# Substitutions in a minibinder against a DUF5615 domain protein

Target, a DUF5615 domain-containing protein from Bacteroidia: MRFLFDQNISHRILKLLPENYSGSTTVKQEGLTNSPDKEIWEFAKTNKFIIVTQDSDFNDINSLYGFPPKIIWIRTGI

Starting minibinder, 74 residues: MSKELKKLIKKAKKKIKKKIKKNPKDKDFKEPLMGISPVAEDILVNNPDSSLTVTFKIDDYTVTFTFPPAKKKN

This is the structural model for those sequences.
């Protein structure tokens, strides 16, 4: 399984992952930082990434399309 | 490391079991939860005053875990 991390998540995190997730990457490393959220979503779907994001916009995209990629939404806060 | 994080993961597994009573497919949350645990731990250590909320979205299901702030000095 592989994670696709949002640009707001440090690439250092990739080194902390279990070996089974060694193919994980970031939006920044894939050159998708300036891409629309839908393009990032389609990239994750096609390549079978699990999206890890701090942005809720991917949840809205999932509601509109069938067989969406899995999403882990992370919030720090109050 | 954090026994408190391990307890939260254990509580999260119980919530998944309750959802599995309704939807046996919720088994798919276990592997991603194990994979993201080091990331969650790192965020909690670097943000000791903040809680961390992790939401898994698979199909129509949403499962949320909340981790309390790292609170402990020993």
């Amino acid at each position: 399984m592989r994670f696709l991390f949002d640009q707001n998540i440090s690439h250092r995190i990739l080194k902390l992952l279990p070996e089974n997730y060694s193919g994980s990457t970031t939006v920044k490393q894939e050159g998708l930082t300036n891409s629309p959220d839908k393009e990032i979503w389609e990239f994750a779907k096609t390549n079978k990434f699990i999206i890890v994001t701090q942005d809720s916009d991917f949840n809205d995209i999932n509601s509109l399309y069938g067989f969406p990629p899995k999403i882990i939404w992370i919030r720090t806060g109050i | 490391m954090s026994k408190e994080l391990k307890k939260l993961i254990k509580k999260a597994k119980k919530k998944i079991k309750k959802k599995i009573k309704k939807n046996p497919k919720d088994k798919d949350f276990k592997e991603p939860l194990m994979g993201i645990s080091p990331v969650a731990e790192d965020i909690l250590v670097n943000n000791p005053d903040s809680s961390l909320t992790v939401t898994f979205k698979i199909d129509d299901y949403t499962v949320t875990f909340t981790f309390p702030p790292a609170k402990k000095k020993n």

The site had two parts. The binder's second helix lay across a largely hydrophobic surface that included target F3, F5, I13, L16, I50, V52 and I72. Beside it, the binder's first strand paired through backbone hydrogen bonds with the target strand running from I71 to G77.

All structures and changes in binding described here were computed, not measured. Each design was built on the best one so far, the template, and compared with it. Substitutions always refer to binder residues.

## 1. P32→M

Checked in silico, P32→M looked like an upgrade. In the binder's helix, proline had rested against target I50 alone. The longer, flexible methionine also reached target K70 and I72, probably burying more nonpolar surface, while binder D28 gained a salt bridge to K70. This design became the template.

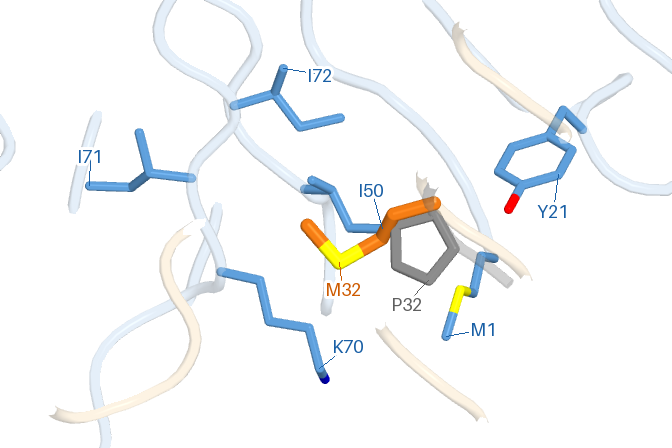
P32→M near target I50, K70 and I72, with the old side chain gray, the new one orange and target residues blue. In every panel, a dashed line is a polar contact in that particular model; the text goes by what most predictions agree on, which may be fewer bonds.

## 2. M32→F/I58→N

When introduced into the binder, M32→F/I58→N was predicted to impair binding severely. No reliable complex emerged, and the pair was dropped. A rigid ring may not fit where methionine did, or polar asparagine may poorly replace the strand isoleucine against target K70.

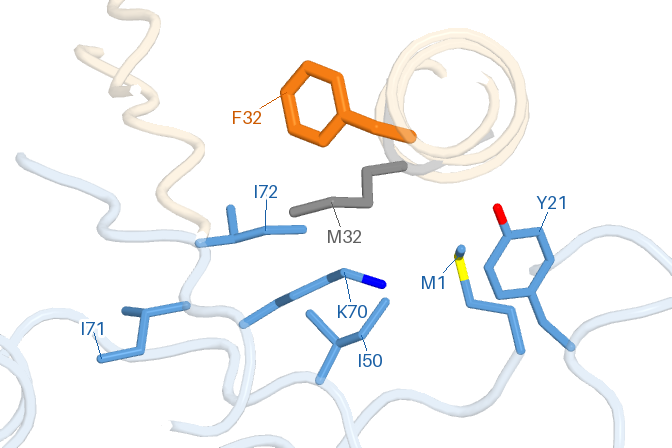
M32→F with target I50, K70 and I72.

## 3. G35→L

The model suggested that G35→L left affinity lower than before. This helix glycine had only grazed target F3, L17, P18 and Y21. Leucine reached F3, but binder I36 lost its hold on target F3, V52 and I72, so the added bulk apparently displaced a useful neighbor. The template kept glycine.

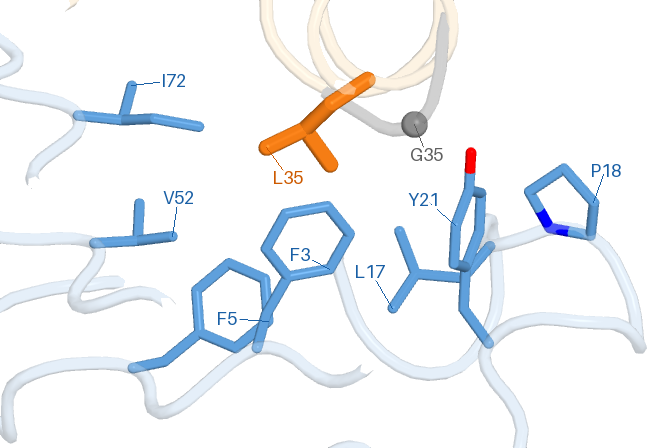
G35→L with target F3, Y21, V52 and I72.

## 4. M34→D/D42→R/T55→V

In silico, M34→D/D42→R/T55→V left affinity about the same. In the helix, position 34 stayed at the fringe near target P18, while R42 gave up aspartate's salt bridge to target R12 and its contact with I13. In the strand, valine kept threonine's packing and backbone bond with target W73. The salt bridge therefore seemed dispensable, unless another change offset its loss. None was retained.

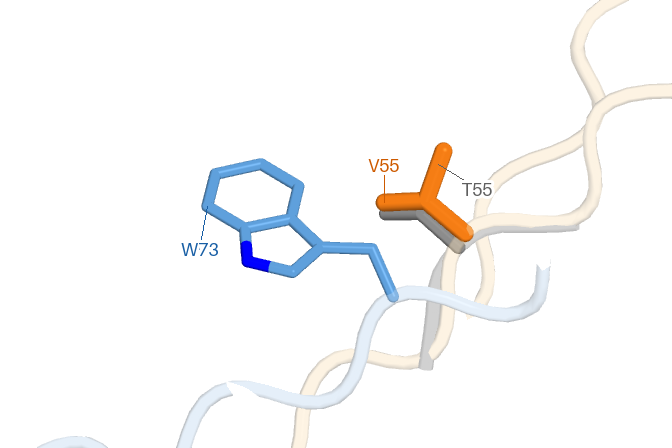
T55→V beside target W73.

## 5. V39→L/N46→L/F56→Y

On computational testing, V39→L/N46→L/F56→Y looked like a major downgrade and was discarded. With no trustworthy docked structure, the cause remained open. Binder V39 had nestled against target F5 and I13, and F56 against I72, nonpolar places where a reshaped side chain or an added hydroxyl could be costly. Binder N46 had merely brushed target R12.

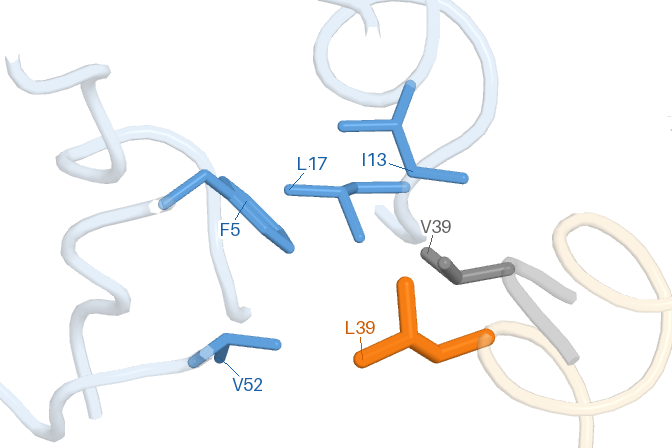
V39→L with target F5, I13, L17 and V52.

## 6. V39→I

Introducing V39→I had essentially no predicted effect on binding. Isoleucine, β-branched like valine, kept target F5 and I13 and added L17. However, binder I36 lost target F3 and binder D28 lost target M1, perhaps cancelling the gain. Valine stayed.

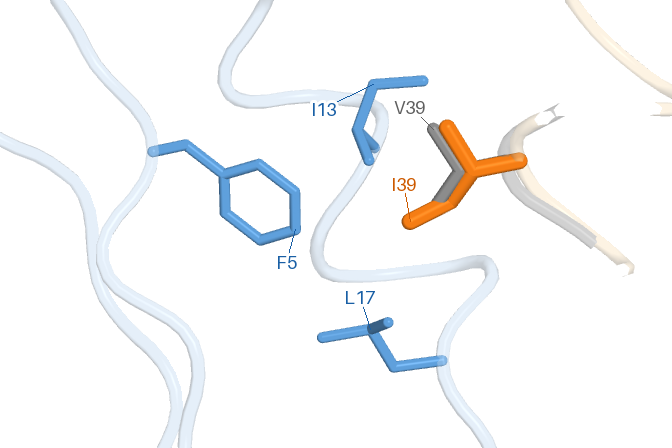
V39→I with target F5, I13 and L17.

## 7. G35→S/T55→V

According to the model, G35→S/T55→V lowered affinity. Serine touched target F3 and hydrogen-bonded to Y21, while valine preserved the contacts with target W73. The contacts did not explain the loss, although T55→V had appeared in neutral design 4, which cast suspicion on serine. Neither was kept.

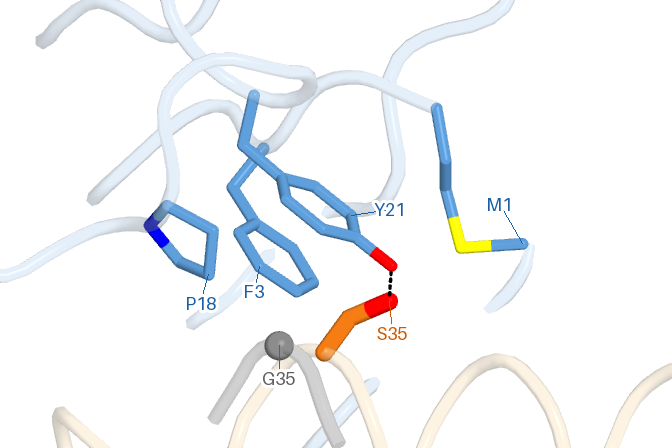
G35→S with target F3, P18 and Y21.

## 8. D28→F/L52→R/K57→R

In silico, D28→F/L52→R/K57→R was expected to reduce affinity. Phenylalanine could not maintain the salt bridge to target K70, and the binder shifted. Binder R57 now paired with target W73 instead of I71, and binder R52 took over a backbone bond to target G77 from binder S51. This altered strand pairing may have suited the site less well. The template was unchanged.

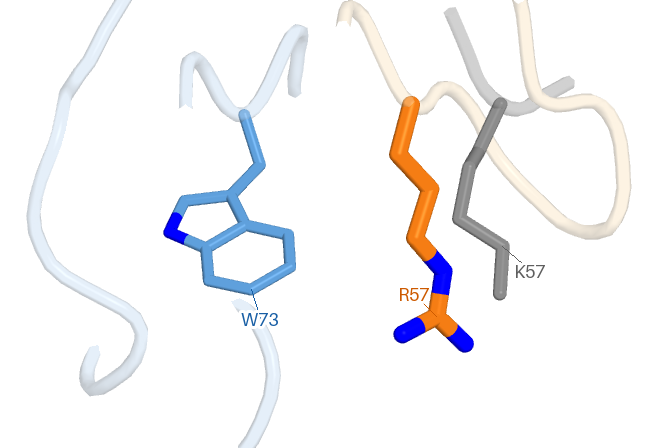
K57→R beside target W73, with the old binder laid onto the new pose.

## 9. D28→N/E31→Y/P38→A

Checked computationally, D28→N/E31→Y/P38→A looked far worse, yielding no dependable complex, and was set aside. All three lay in the binder's helix, where D28 had paired with target K70, E31 had met M1 and Y21, and P38 had leaned on L16. Any of these changes could have contributed.

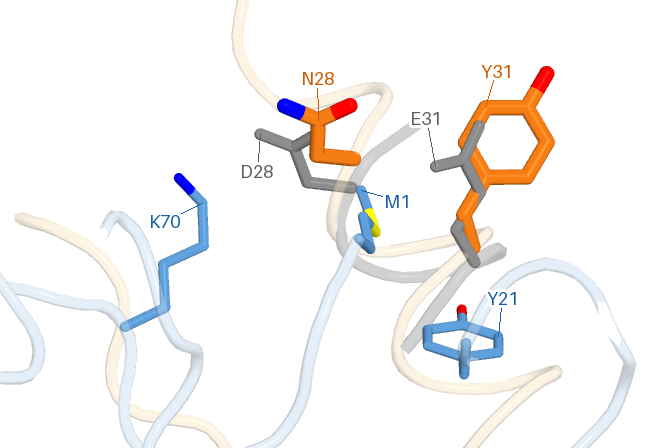
E31→Y and D28→N with target M1, Y21 and K70.

## 10. D28→N/V54→T

Placed in the binder, D28→N/V54→T was predicted to weaken binding. Neutral asparagine stayed against target K70 but lost the salt bridge and the contact with M1. Strand position 54 only skimmed target I72 and W73 either way. The lost charge was a plausible cause, though threonine might also have disturbed the binder's own fold. Both were dropped.

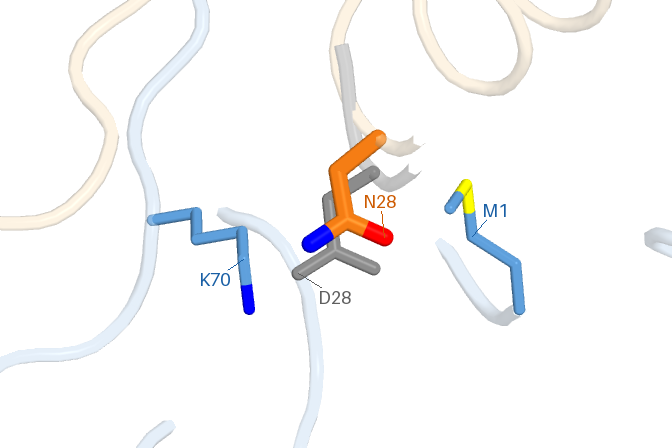
D28→N with target M1 and K70.

## 11. F56→L/K57→I

The model suggested that F56→L/K57→I raised affinity. Leucine kept the contact with target I72. Isoleucine retained lysine's contact with target N59 and backbone bond to I71, and added packing against I71. A hydrophobic, β-branched residue suits a paired strand, which may explain the gain, though neither substitution was tested alone. Both entered the template.

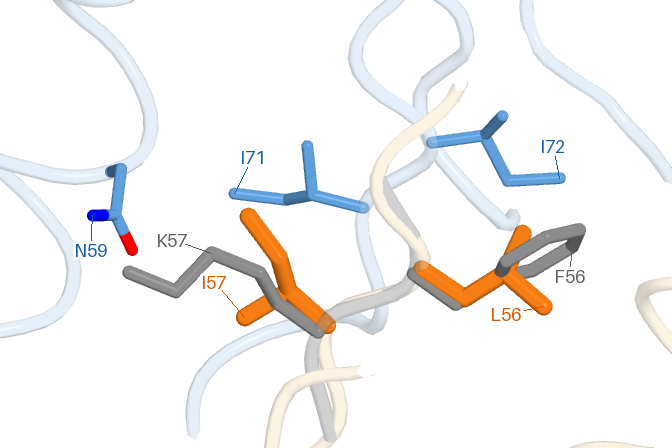
K57→I and F56→L with target N59, I71 and I72.

## 12. M34→D/S50→M/D59→E

In silico, M34→D/S50→M/D59→E increased affinity. Binder position 34 remained peripheral. In the loops flanking the binder's strand, longer side chains turned glancing approaches into real contacts: M50 with target T76 and G77, and E59 with target P68. The interface thus seemed to benefit from extension at its ends, and all three were carried forward.

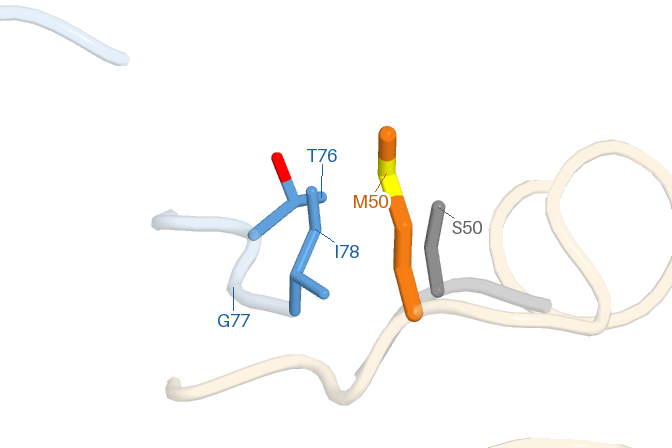
S50→M with target T76, G77 and I78.

## 13. E31→D/G35→L/I58→G

Evaluated in silico, E31→D/G35→L/I58→G looked like a wash. Binder L35 settled against target F3, F5, V52 and I72, largely by taking over the contacts of binder I36. Binder D31 stayed with target M1 and Y21. Glycine all but let go of target K70, which gained a salt bridge from binder D26. These trades apparently balanced, and the template stood.

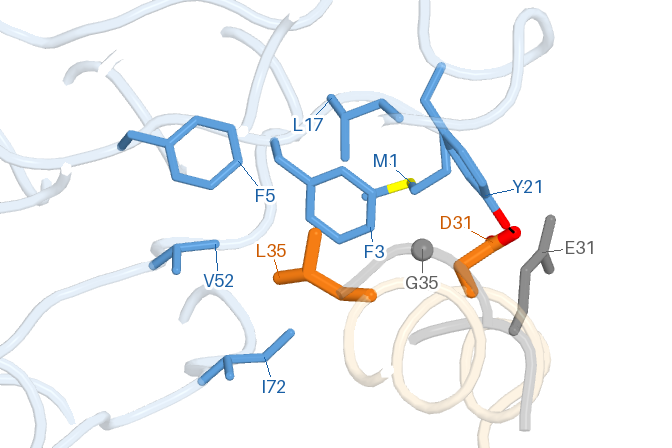
G35→L and E31→D with target F3, F5, Y21, V52 and I72.

## 14. E31→D/I58→G

When introduced together, E31→D/I58→G were predicted to impair binding. Aspartate reproduced glutamate's contacts with target M1 and Y21, but glycine withdrew from K70, and binder E59 lost target P68. Comparison with design 13 implied that L35 had compensated in this background. The pair was not kept.

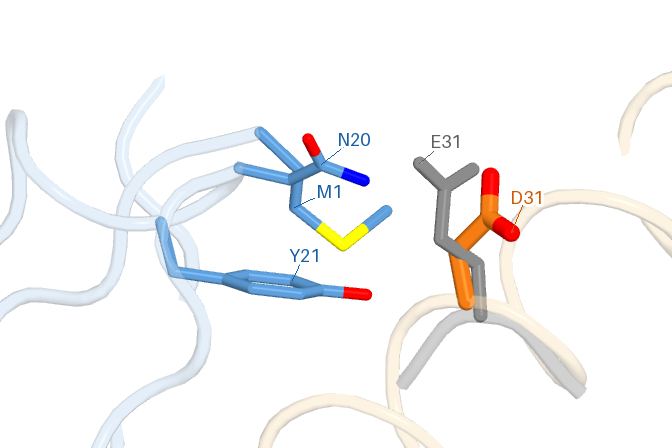
E31→D with target M1, N20 and Y21.

## 15. I58→G

The model indicated that I58→G alone left affinity lower. Packing against target K70 largely vanished and binder I36 lost target F3, even as binder D28 regained its salt bridge to K70. Isoleucine probably covered the lysine's aliphatic stem and steadied the strand, neither of which glycine could do. It remained in the template.

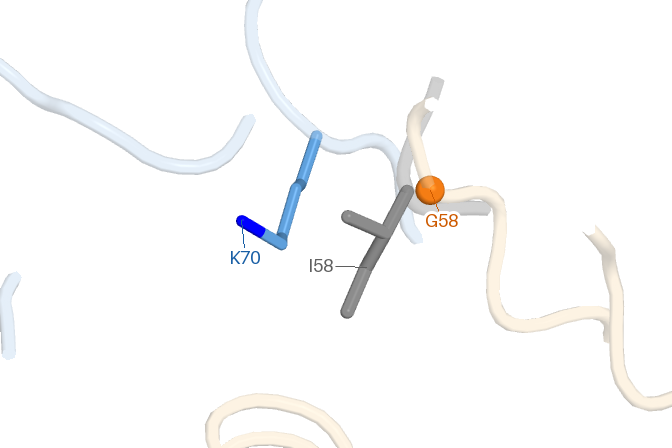
I58→G beside target K70.

## 16. I43→F/K73→H

In silico, I43→F/K73→H was expected to raise affinity. At helix position 43, isoleucine had hardly reached target I74 and T76, whereas the larger ring lay against T76. Binder P38 also gained target P18, and the D28 salt bridge returned, though binder M50 lost target G77. Binder position 73 made no stable contact either way, so phenylalanine was the likelier contributor. Both joined the template.

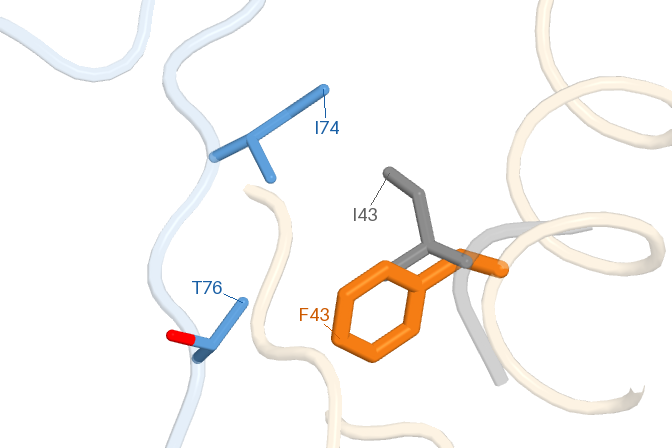
I43→F with target I74 and T76.

## 17. E31→D/G35→L

Checked in silico, E31→D/G35→L looked like a large downgrade and was rejected. Binder D31 held target M1 and Y21, and L35 again displaced binder I36 from target F3, V52 and I72. The contacts did not explain why this exchange fared so much worse than in design 13. Leucine's effect may have depended on the rest of the binder, which now had I58, F43 and H73.

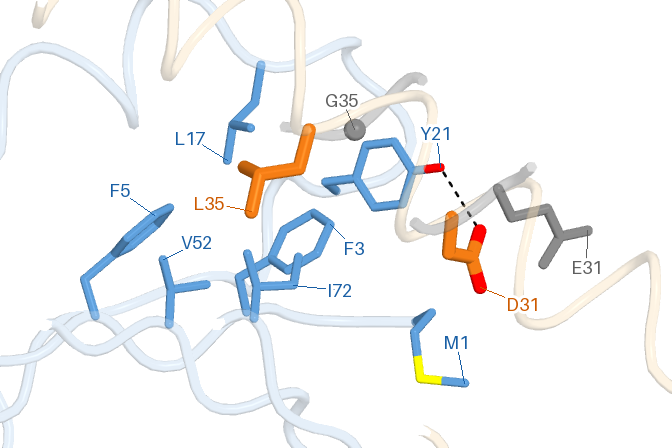
G35→L and E31→D with target F3, F5, Y21, V52 and I72.

## The final design and what the target wants

Design 16 was the best overall: MSKELKKLIKKAKKKIKKKIKKNPKDKDFKEMLDGISPVAEDFLVNNPDMSLTVTLIIEDYTVTFTFPPAKKHN

It carried P32→M/M34→D/I43→F/S50→M/F56→L/K57→I/D59→E/K73→H. Its interface was modelled with confidence, and its predicted binding was far better than that of the starting design.

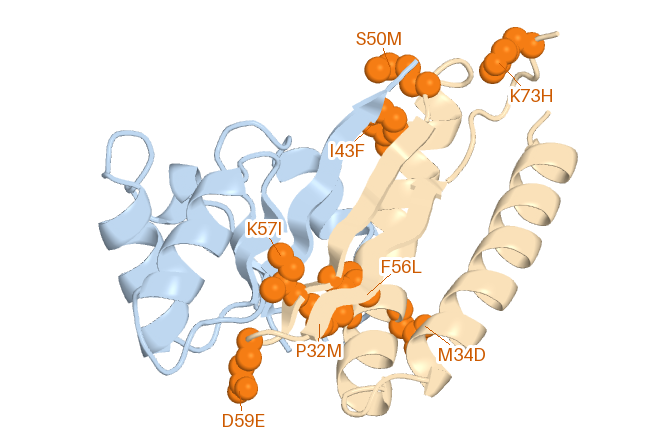
The final complex, with the target pale blue, the binder pale orange and side chains that differ from the start as orange spheres.

Along the binder's helix, the predictions favored closely fitted hydrophobic side chains: methionine at 32 against target I50, K70 and I72, isoleucine at 36 against F3, V52 and I72, and valine or isoleucine at 39 against I13. Glycine was the safest choice at 35, apparently leaving room for its neighbors. The favored designs also had an acid at 28 near target K70, glutamate at 31 by M1 and Y21, and proline at 38 on L16. Phenylalanine at 43, against target T76, arrived in a predicted improvement.

Along the binder's strand, the predictions favored preserving the backbone pairing of positions 51, 53, 55 and 57 with target G77, R75, W73 and I71. Aliphatic side chains at 56 to 58 suited target I72, I71 and K70, and longer residues at loop positions 50 and 59 accompanied a further computed gain.

The predictions argued against glycine at 58 and, in most backgrounds, a side chain at 35. Less certainly, because these changes came in groups, they disfavored removing the charge at 28, placing an aromatic ring at 32 and putting arginines into the paired strand. A new contact was no guarantee of a predicted gain, particularly when a neighbor lost one.